The starting design is a 119-residue nanobody that sits against the strands and adjoining loops of its target, a sensor histidine kinase from Eubacteriales (possibly a single domain of it). All structures and binding outcomes here are computed predictions, not measurements.

Target sequence: MQPLYKEAVRLSKLLRFYVEDLLNTGISDGYNMEIEIAPDAENAVLECDARLISRAVNNLVQNSIKHNPQGCEICISLAVSKNQLILAVTDNGTGLSAEKLQELEEKPHYMESTDERLDLRHGLGLLIVGQVAATHNGDFKLSNAFPQGCEATLIFPYILDKQANFADL

Starting nanobody: QVQLQESGGGLVQAGGSLRLSCAASGFTIRNRSMGWYRQAPGKEREFVAWIWGGGSTLYADSVKGRFTISRDNAKNTVYLQMNSLKPEDTAVYYCARRDPAGGSRALYWGQGTQVTVSS

Predicted starting complex, target first:
């Protein structure tokens, strides 16, 4: 069952459902989960496999929790800019070390092979996110958040005339 | 439209206090991170304080212990309580939020409010 199950998905609904489900099943003490959907992204539609997108988002959330055992604030955001749909997961934790940032800048393919080897239980989560992005003609970027924390961003090509309408979906 | 309106600035003697307000419209501040920046004449805009949706805060070292950021979700307003003011605090103060379309470093902010601290 290949990602041939791409459908028109209203991402705002998908993300709200994910957050509601996570909160209902319980998030560990010390973590706060919030969602921010920009007004122009509210009706945005992506041709995607909803299960794969939800799995990618969950992998990013769990990565924020894993690397911040003391707790942190996590925000899932969705926005539209310059024919791109931008889905980000940010935290206010410790972020990436200077060494890791340099590795990401100097060796674009290093993260793919190194993450796979260094942490098969945990590193596979980020590899899966990159693969989901690629399967959807998108990109995946990891950087430090301002003023503090880590930011993981999924960027998809987006054509404005595909916006959802309540009557159409 | 998204708008941020700062108020509460003015002239104050060193050692005094001011409370800045940032009224947001066009979006709700509930569960969103918000912050304050400032820009002195001839200098770059600099970080002052940040508050996350869950209540965590962060302060620039230069204001830590003197300034307090807070929010009132019912009034859709963010505050900056500034105590023990110094002439070095003289600047235009801007309320800020993230612009989700521009990534974590892109900010949307208002027109600012002038704070002048005399010796």
């Amino acid at each position: 069952m290949q990602p041939l199950y791409k459908e028109a998905v209203r991402l705002s609904k998908l993300l709200r459902f994910y957050v509601e489900d996570l909160l209902n099943t319980g998030i560990s003490d010390g973590y706060n989960m919030e969602i921010e959907i920009a007004p122009d992204a509210e009706n945005a539609v992506l041709e995607c496999d909803a299960r794969l997108i939800s799995r990618a988002v969950n992998n990013l959330v769990q990565n924020s929790i894993k690397h911040n055992p003391q707790g942190c604030e996590i925000c899932i955001s969705l926005a539209v800019s310059k024919n791109q749909l931008i889905l980000a997961v940010t935290d206010n934790g410790t972020g990436l070390s200077a060494e890791k940032l340099q590795e990401l800048e100097e060796k674009p393919h290093y993260m793919e092979s190194t993450d796979e080897r260094l942490d098969l239980r945990h590193g596979l989560g980020l590899l899966i996110v990159g693969q989901v992005a690629a399967t959807h003609n998108g990109d995946f970027k990891l950087s430090n958040a301002f003023p503090q924390g880590c930011e993981a961003t999924l960027i998809f090509p987006y054509i404005l005339d595909k916006q959802a309408n309540f009557a159409d979906l | 439209q998204v708008q941020l309106q700062e108020s509460g600035g003015g002239l104050v003697q060193a050692g005094g206090s001011l409370r800045l307000s940032c009224a947001a419209s066009g979006f709700t501040i509930r569960n969103r991170s918000m912050g304050w920046y400032r820009q002195a004449p001839g200098k770059e805009r600099e970080f002052v304080a940040w508050i996350w949706g869950g209540g965590s805060t962060l302060y620039a070292d230069s204001v830590k212990g003197r300034f307090t950021i807070s929010r009132d979700n019912a009034k859709n307003t963010v505050y900056l309580q500034m105590n023990s003011l110094k002439p070095e605090d003289t600047a235009v103060y801007y309320c800020a939020r993230r612009d989700p379309a521009g990534g974590s470093r892109a900010l949307y902010w208002g027109q600012g409010t002038q704070v002048t601290v005399s010796s």

The binder's CDR2 loop hydrogen-bonds to target Glu73, while binder Arg32 and Arg97 form salt bridges with target Glu36. The binder's aromatic Tyr37, Phe47, Trp50 and Trp52 gather around target Phe146 and Pro147. Every edit is made to the binder, and each mutant is compared with the parent, the best design so far.

## Mutant 1

Q: Ser56 hydrogen-bonds to target Glu73, and Pro100 rests on target Glu36. What is the net effect of Ser56Gly + Pro100Ala?

A: A large predicted loss in binding, with no reliable pose. Losing the hydroxyl and loosening two loops may both contribute.

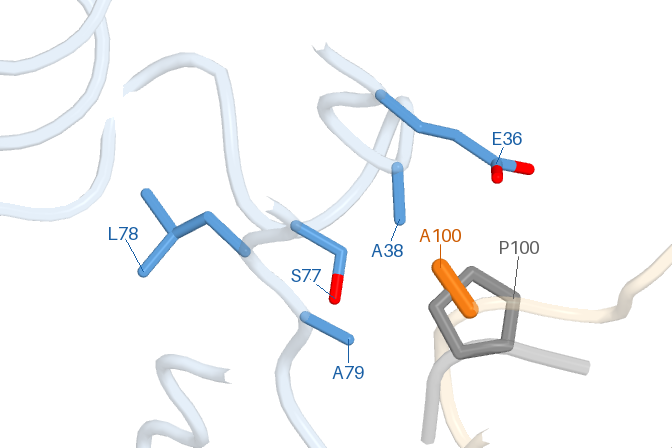
Pro100Ala near target Glu36, Ala38 and Ala79, with the old side chain gray, the new one orange and target residues blue. Here and below, any dashes link polar atoms that lie close in one sampled model; the text counts only contacts that most of the models share.

## Mutant 2

Q: Leu58 lies against target Pro147, and Arg98 hydrogen-bonds to the backbone of target Phe146. Which way does binding move with Leu58Lys + Arg98Lys?

A: Upward, in the prediction, and this becomes the parent. Lys58 keeps the proline contact and hydrogen-bonds to target Gln148, while Lys98 only grazes target Glu36. Binder Ser104 loses its bond to target Phe146, and binder Arg105 its packing there. The new bond may outweigh these losses.

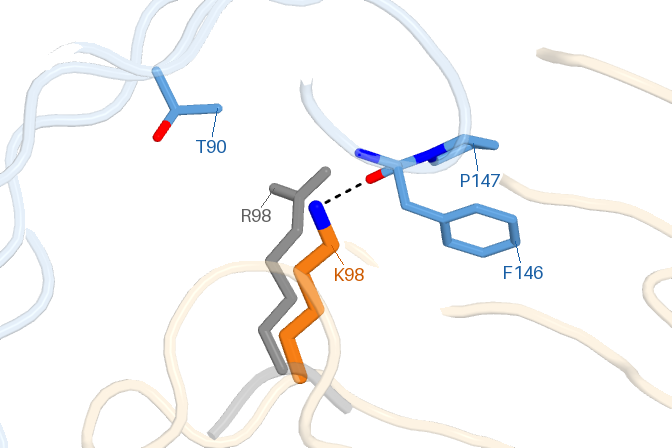
Arg98Lys beside target Thr90, Phe146 and Pro147.

## Mutant 3

Q: Arg32 pairs with target Glu36, which Lys98 brushes. Does Arg32Lys + Lys98Arg strengthen the binder's hold?

A: Yes, predicted binding strengthens, and both edits carry forward. Lys32 keeps the salt bridge and adds a hydrogen bond to the backbone of target Ile35. Arg98 makes only light contacts, but binder Ser104 and Arg105 regain their hold on target Phe146. Either edit could be responsible.

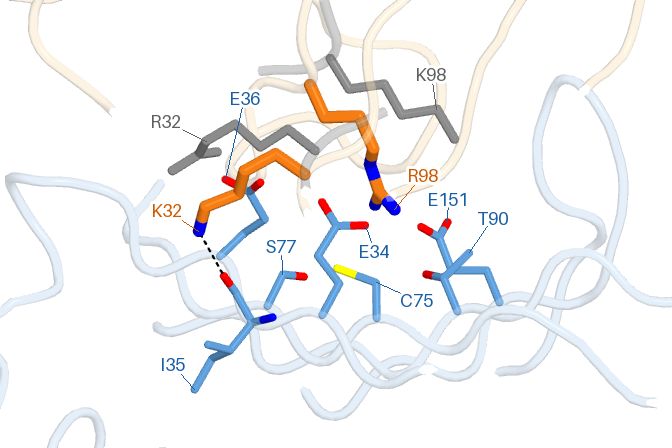
Arg32Lys + Lys98Arg with target Ile35, Glu36, Thr90 and Glu151.

## Mutant 4

Q: Ser33 hydrogen-bonds to target Glu34, while Ser104 touches target Ala145 and bonds to target Phe146 and Glu151. What is the net effect of Ser33Lys + Ser104Gly?

A: A large computed loss. Lys33 pairs with target Glu36, binder Lys32 loses that partner, and Gly104 hardly reaches the target. New salt bridges apparently cannot replace the lost hydrogen bonds.

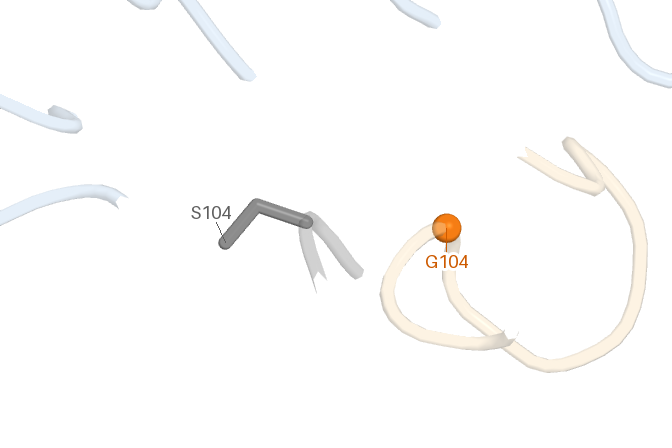
Ser104Gly, with the old binder laid onto the new pose and no target residue close enough to draw.

## Mutant 5

Q: Lys58 bonds to target Gln148, and Ser104 to target Phe146 and Glu151. Where does binding go with Lys58Leu + Ser104Thr?

A: Downward, as modelled. Thr104 keeps serine's bonds and adds packing, while Leu58 still packs but cannot hydrogen-bond. That missing bond is a plausible cause, though neither edit is tested alone.

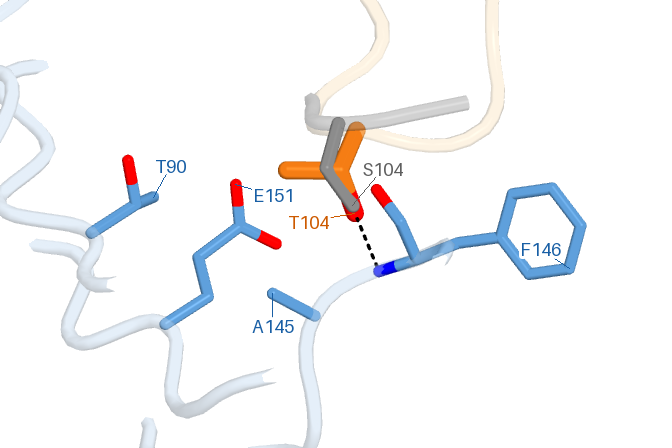
Ser104Thr among target Thr90, Ala145, Phe146 and Glu151.

## Mutant 6

Q: Gly53 skims target Asn32, Glu34 and Glu73. Does Gly53Lys tighten the hold?

A: No, predicted binding weakens. Lys53 bonds to the backbone of target Met33 and leans on target Glu34, but bonds to target Glu36, Glu73 and Gln148 disappear elsewhere. A side chain here may shift the binder's seating.

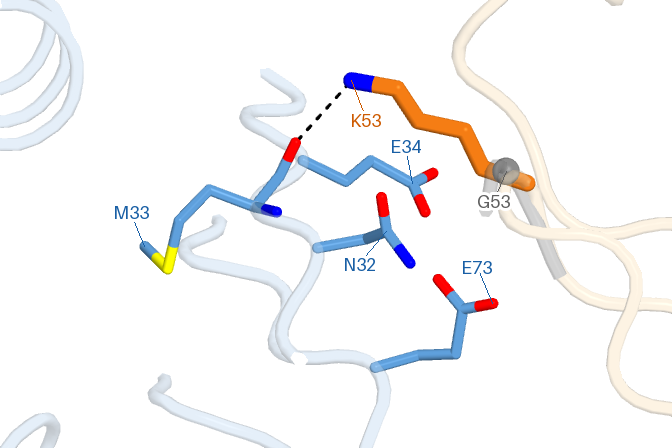
Gly53Lys beside target Asn32, Met33, Glu34 and Glu73.

## Mutant 7

Q: Ser33 bonds to target Glu34 through both backbone and side chain. What is the net effect of Ser33Gln?

A: A predicted gain, giving a new parent. Gln33 only brushes target Glu34, Cys75 and Thr90, and binder Lys32 loses its salt bridge. The contacts do not explain the improvement.

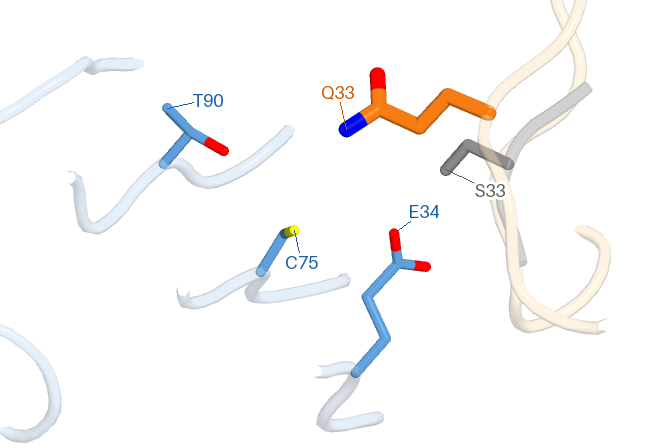
Ser33Gln near target Glu34, Cys75 and Thr90.

## Mutant 8

Q: The backbones of Gly54 and Gly55 hydrogen-bond to target Glu73. Which way does binding move with Gly54Arg + Gly55Glu?

A: Sharply downward in the prediction, which finds no convincing placement. The turn probably needs glycine's small size and backbone freedom to wrap around the carboxylate.

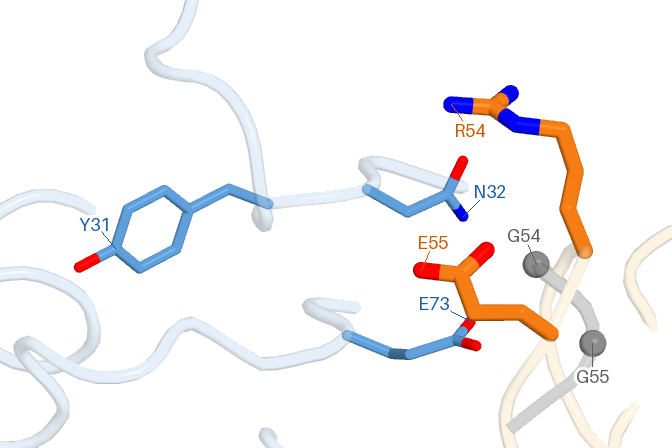
Gly54Arg + Gly55Glu laid onto the parent's pose, near target Tyr31, Asn32 and Glu73.

## Mutant 9

Q: Asn31 grazes target Glu34, and Leu107 has no lasting target contact. Does Asn31Gly + Leu107His strengthen binding?

A: Yes, modelled binding improves, and the parent takes both edits. Gly31 and His107 engage the target no more than their predecessors, so the contacts leave this gain unexplained.

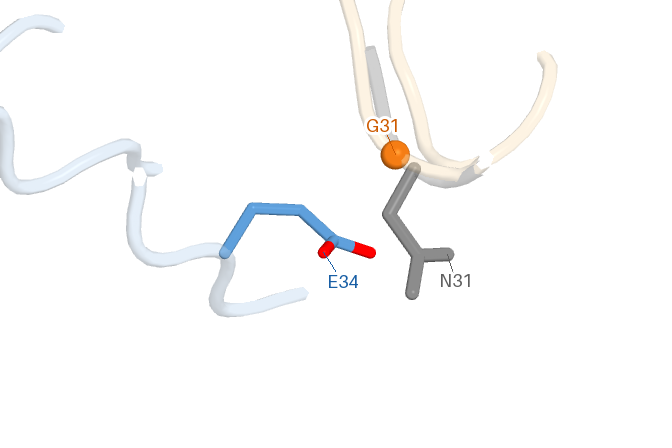
Asn31Gly beside target Glu34.

## Mutant 10

Q: Ser104 nestles against target Ala145 and Phe146, bonding to the latter's backbone and to target Glu151. What is the net effect of Ser104Phe?

A: A predicted loss. Phe104 lies against target Asn144, Ala145 and Phe146 but makes neither hydrogen bond, suggesting that those bonds matter more than added surface.

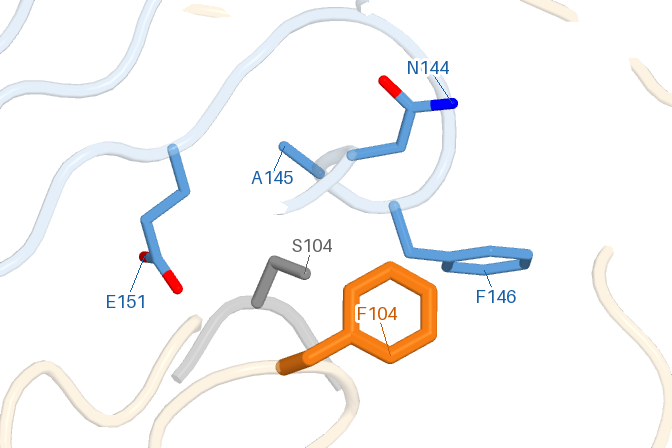
Ser104Phe with target Asn144, Ala145, Phe146 and Glu151.

## Mutant 11

Q: Trp52 spans target Glu73, Asn92, Pro147 and Gln148. Where does binding go with Trp52Lys?

A: Far downward, as computed, and the pose becomes uncertain. A thin, flexible lysine probably cannot fill the broad ring's place, even with a glutamate nearby.

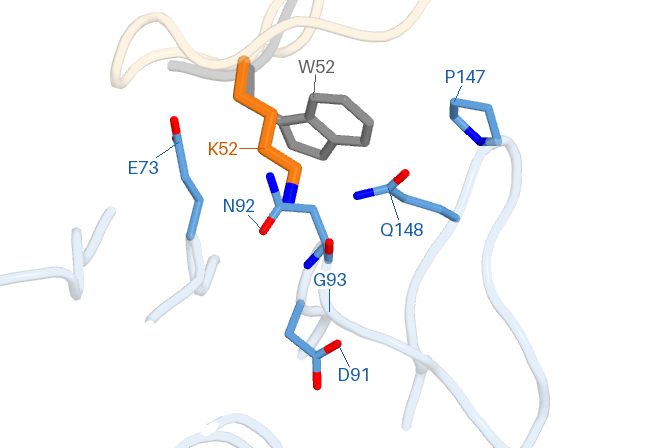
Trp52Lys laid onto the parent's pose, among target Glu73, Asn92, Pro147 and Gln148.

## Mutant 12

Q: Ser56 bonds to target Glu73, and Pro100 contacts target Glu36 and Ala79. Does Ser56Tyr + Pro100Lys improve the hold?

A: No, predicted binding is much weaker, with no dependable pose. Tyrosine may crowd the glutamate, or losing proline may unsettle CDR3.

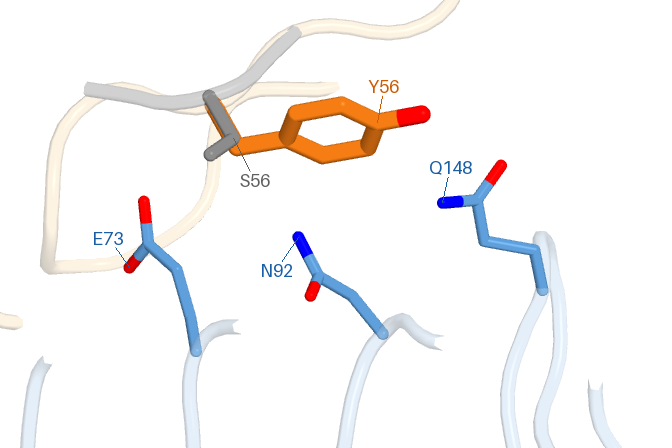
Ser56Tyr laid onto the parent's pose, near target Glu73, Asn92 and Gln148.

## Mutant 13

Q: Gly54 bonds to target Glu73, and Arg98 now forms a salt bridge with target Glu151. What is the net effect of Gly54Pro + Arg98Glu?

A: A large modelled loss, without a trustworthy pose. Proline has no backbone NH to donate, and Glu98 would face a like charge. Either could be damaging.

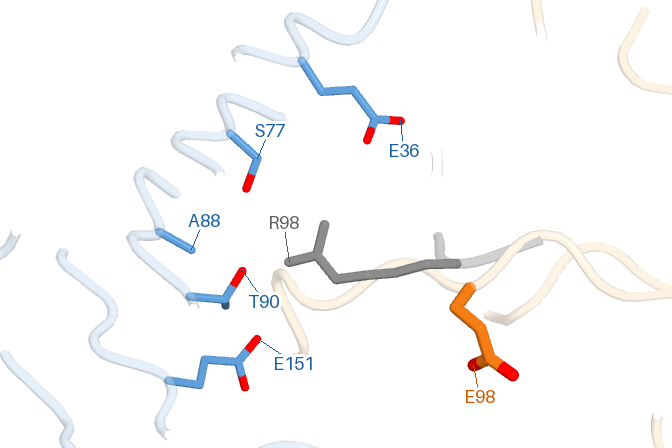
Arg98Glu laid onto the parent's pose, near target Glu36, Thr90 and Glu151.

## Mutant 14

Q: Trp52 covers target Glu73, Asn92, Pro147 and Gln148, and Arg105 lies on target Phe146. Which way does binding move with Trp52Tyr + Arg105Ile?

A: Steeply downward, by prediction. Tyr52 no longer packs against target Gln148, Ile105 scarcely meets target Phe146, and binder Gly53 loses a backbone bond to target Glu73. Both replacements may lack the necessary reach.

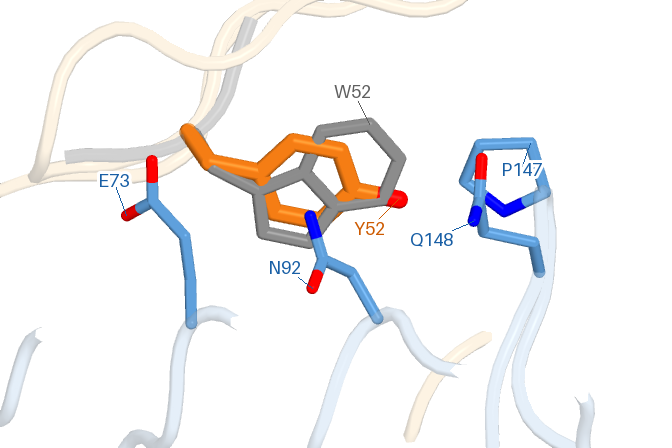
Trp52Tyr among target Glu73, Asn92, Pro147 and Gln148.

## Mutant 15

Q: Gly54 holds target Glu73 through its backbone. Does Gly54Leu strengthen binding?

A: No, computed binding is far weaker. Leu54 keeps the bond and packs against target Asn32 and Glu73, but binder Trp52 loses its packing on that glutamate and binder Gly53 its bond. The added bulk seems to disturb the neighbours.

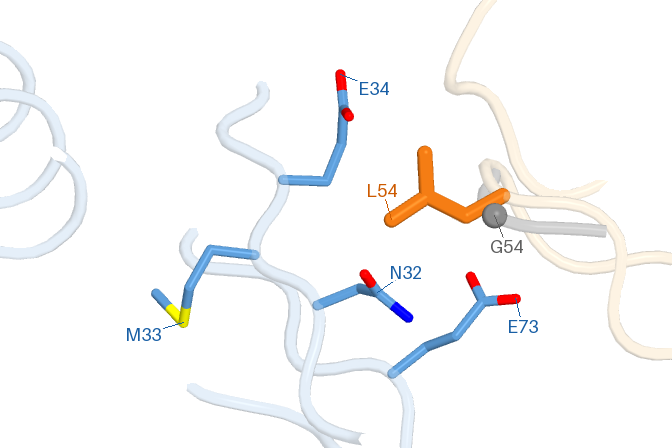
Gly54Leu beside target Asn32, Met33, Glu34 and Glu73.

## Mutant 16

Q: Lys58 hydrogen-bonds to target Gln148, and Ser104 to target Phe146 and Glu151. What is the net effect of Lys58Leu + Ser104Tyr?

A: A large predicted loss. Leu58 rests on target Pro147 and Gln148, and Tyr104 on target Phe146, but the hydrogen bonds at both positions are gone. Packing alone appears a poor substitute.

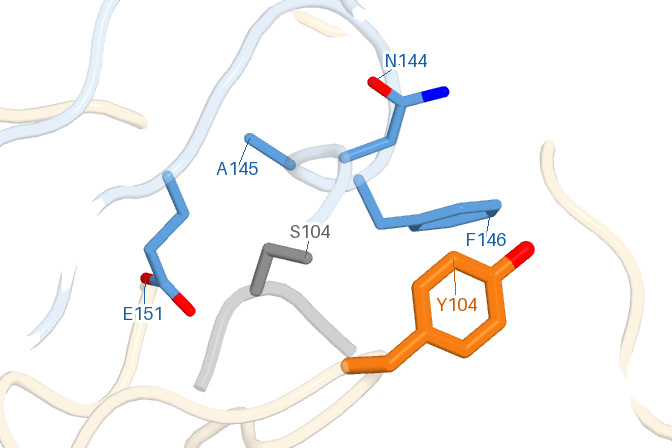
Ser104Tyr with target Asn144, Ala145, Phe146 and Glu151.

## What this target wants

The best design is mutant 9, which carries Asn31Gly + Arg32Lys + Ser33Gln + Leu58Lys + Leu107His and is predicted to bind far better than the start.

Final sequence: QVQLQESGGGLVQAGGSLRLSCAASGFTIRGKQMGWYRQAPGKEREFVAWIWGGGSTKYADSVKGRFTISRDNAKNTVYLQMNSLKPEDTAVYYCARRDPAGGSRAHYWGQGTQVTVSS

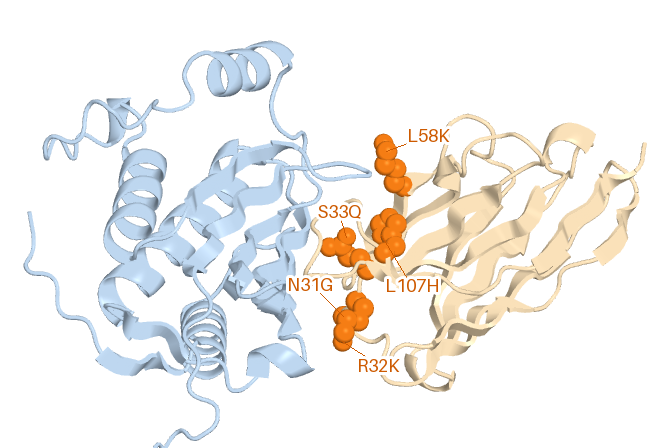
The whole final complex, with the target pale blue, the binder pale orange and side chains that differ from the start as orange spheres.

The predictions favor a compact CDR2 turn, with binder Gly53, Gly54, Gly55 and Ser56 hydrogen-bonding to target Glu73 and the broad ring of binder Trp52 alongside. Around target Phe146 and Pro147, the binder retains aromatic packing from Tyr37, Phe47 and Trp50, none of which is varied. At the edges of that patch, the favored binder residues both pack and hydrogen-bond: a long Lys58 reaching target Gln148, and a small Ser104 meeting target Phe146 and Glu151. Binder Arg97 and Arg98 complement the acidic target Glu36 and Glu151, while binder Lys32, Pro100 and Arg105 add packing.

The predictions disfavor bulk in the glycine turn, a smaller side chain at binder position 52, and aromatic rings at binder position 104. They also warn against adding positive charge or hydrophobic surface at the expense of the hydrogen bonds to target Glu73, Gln148 and Glu151.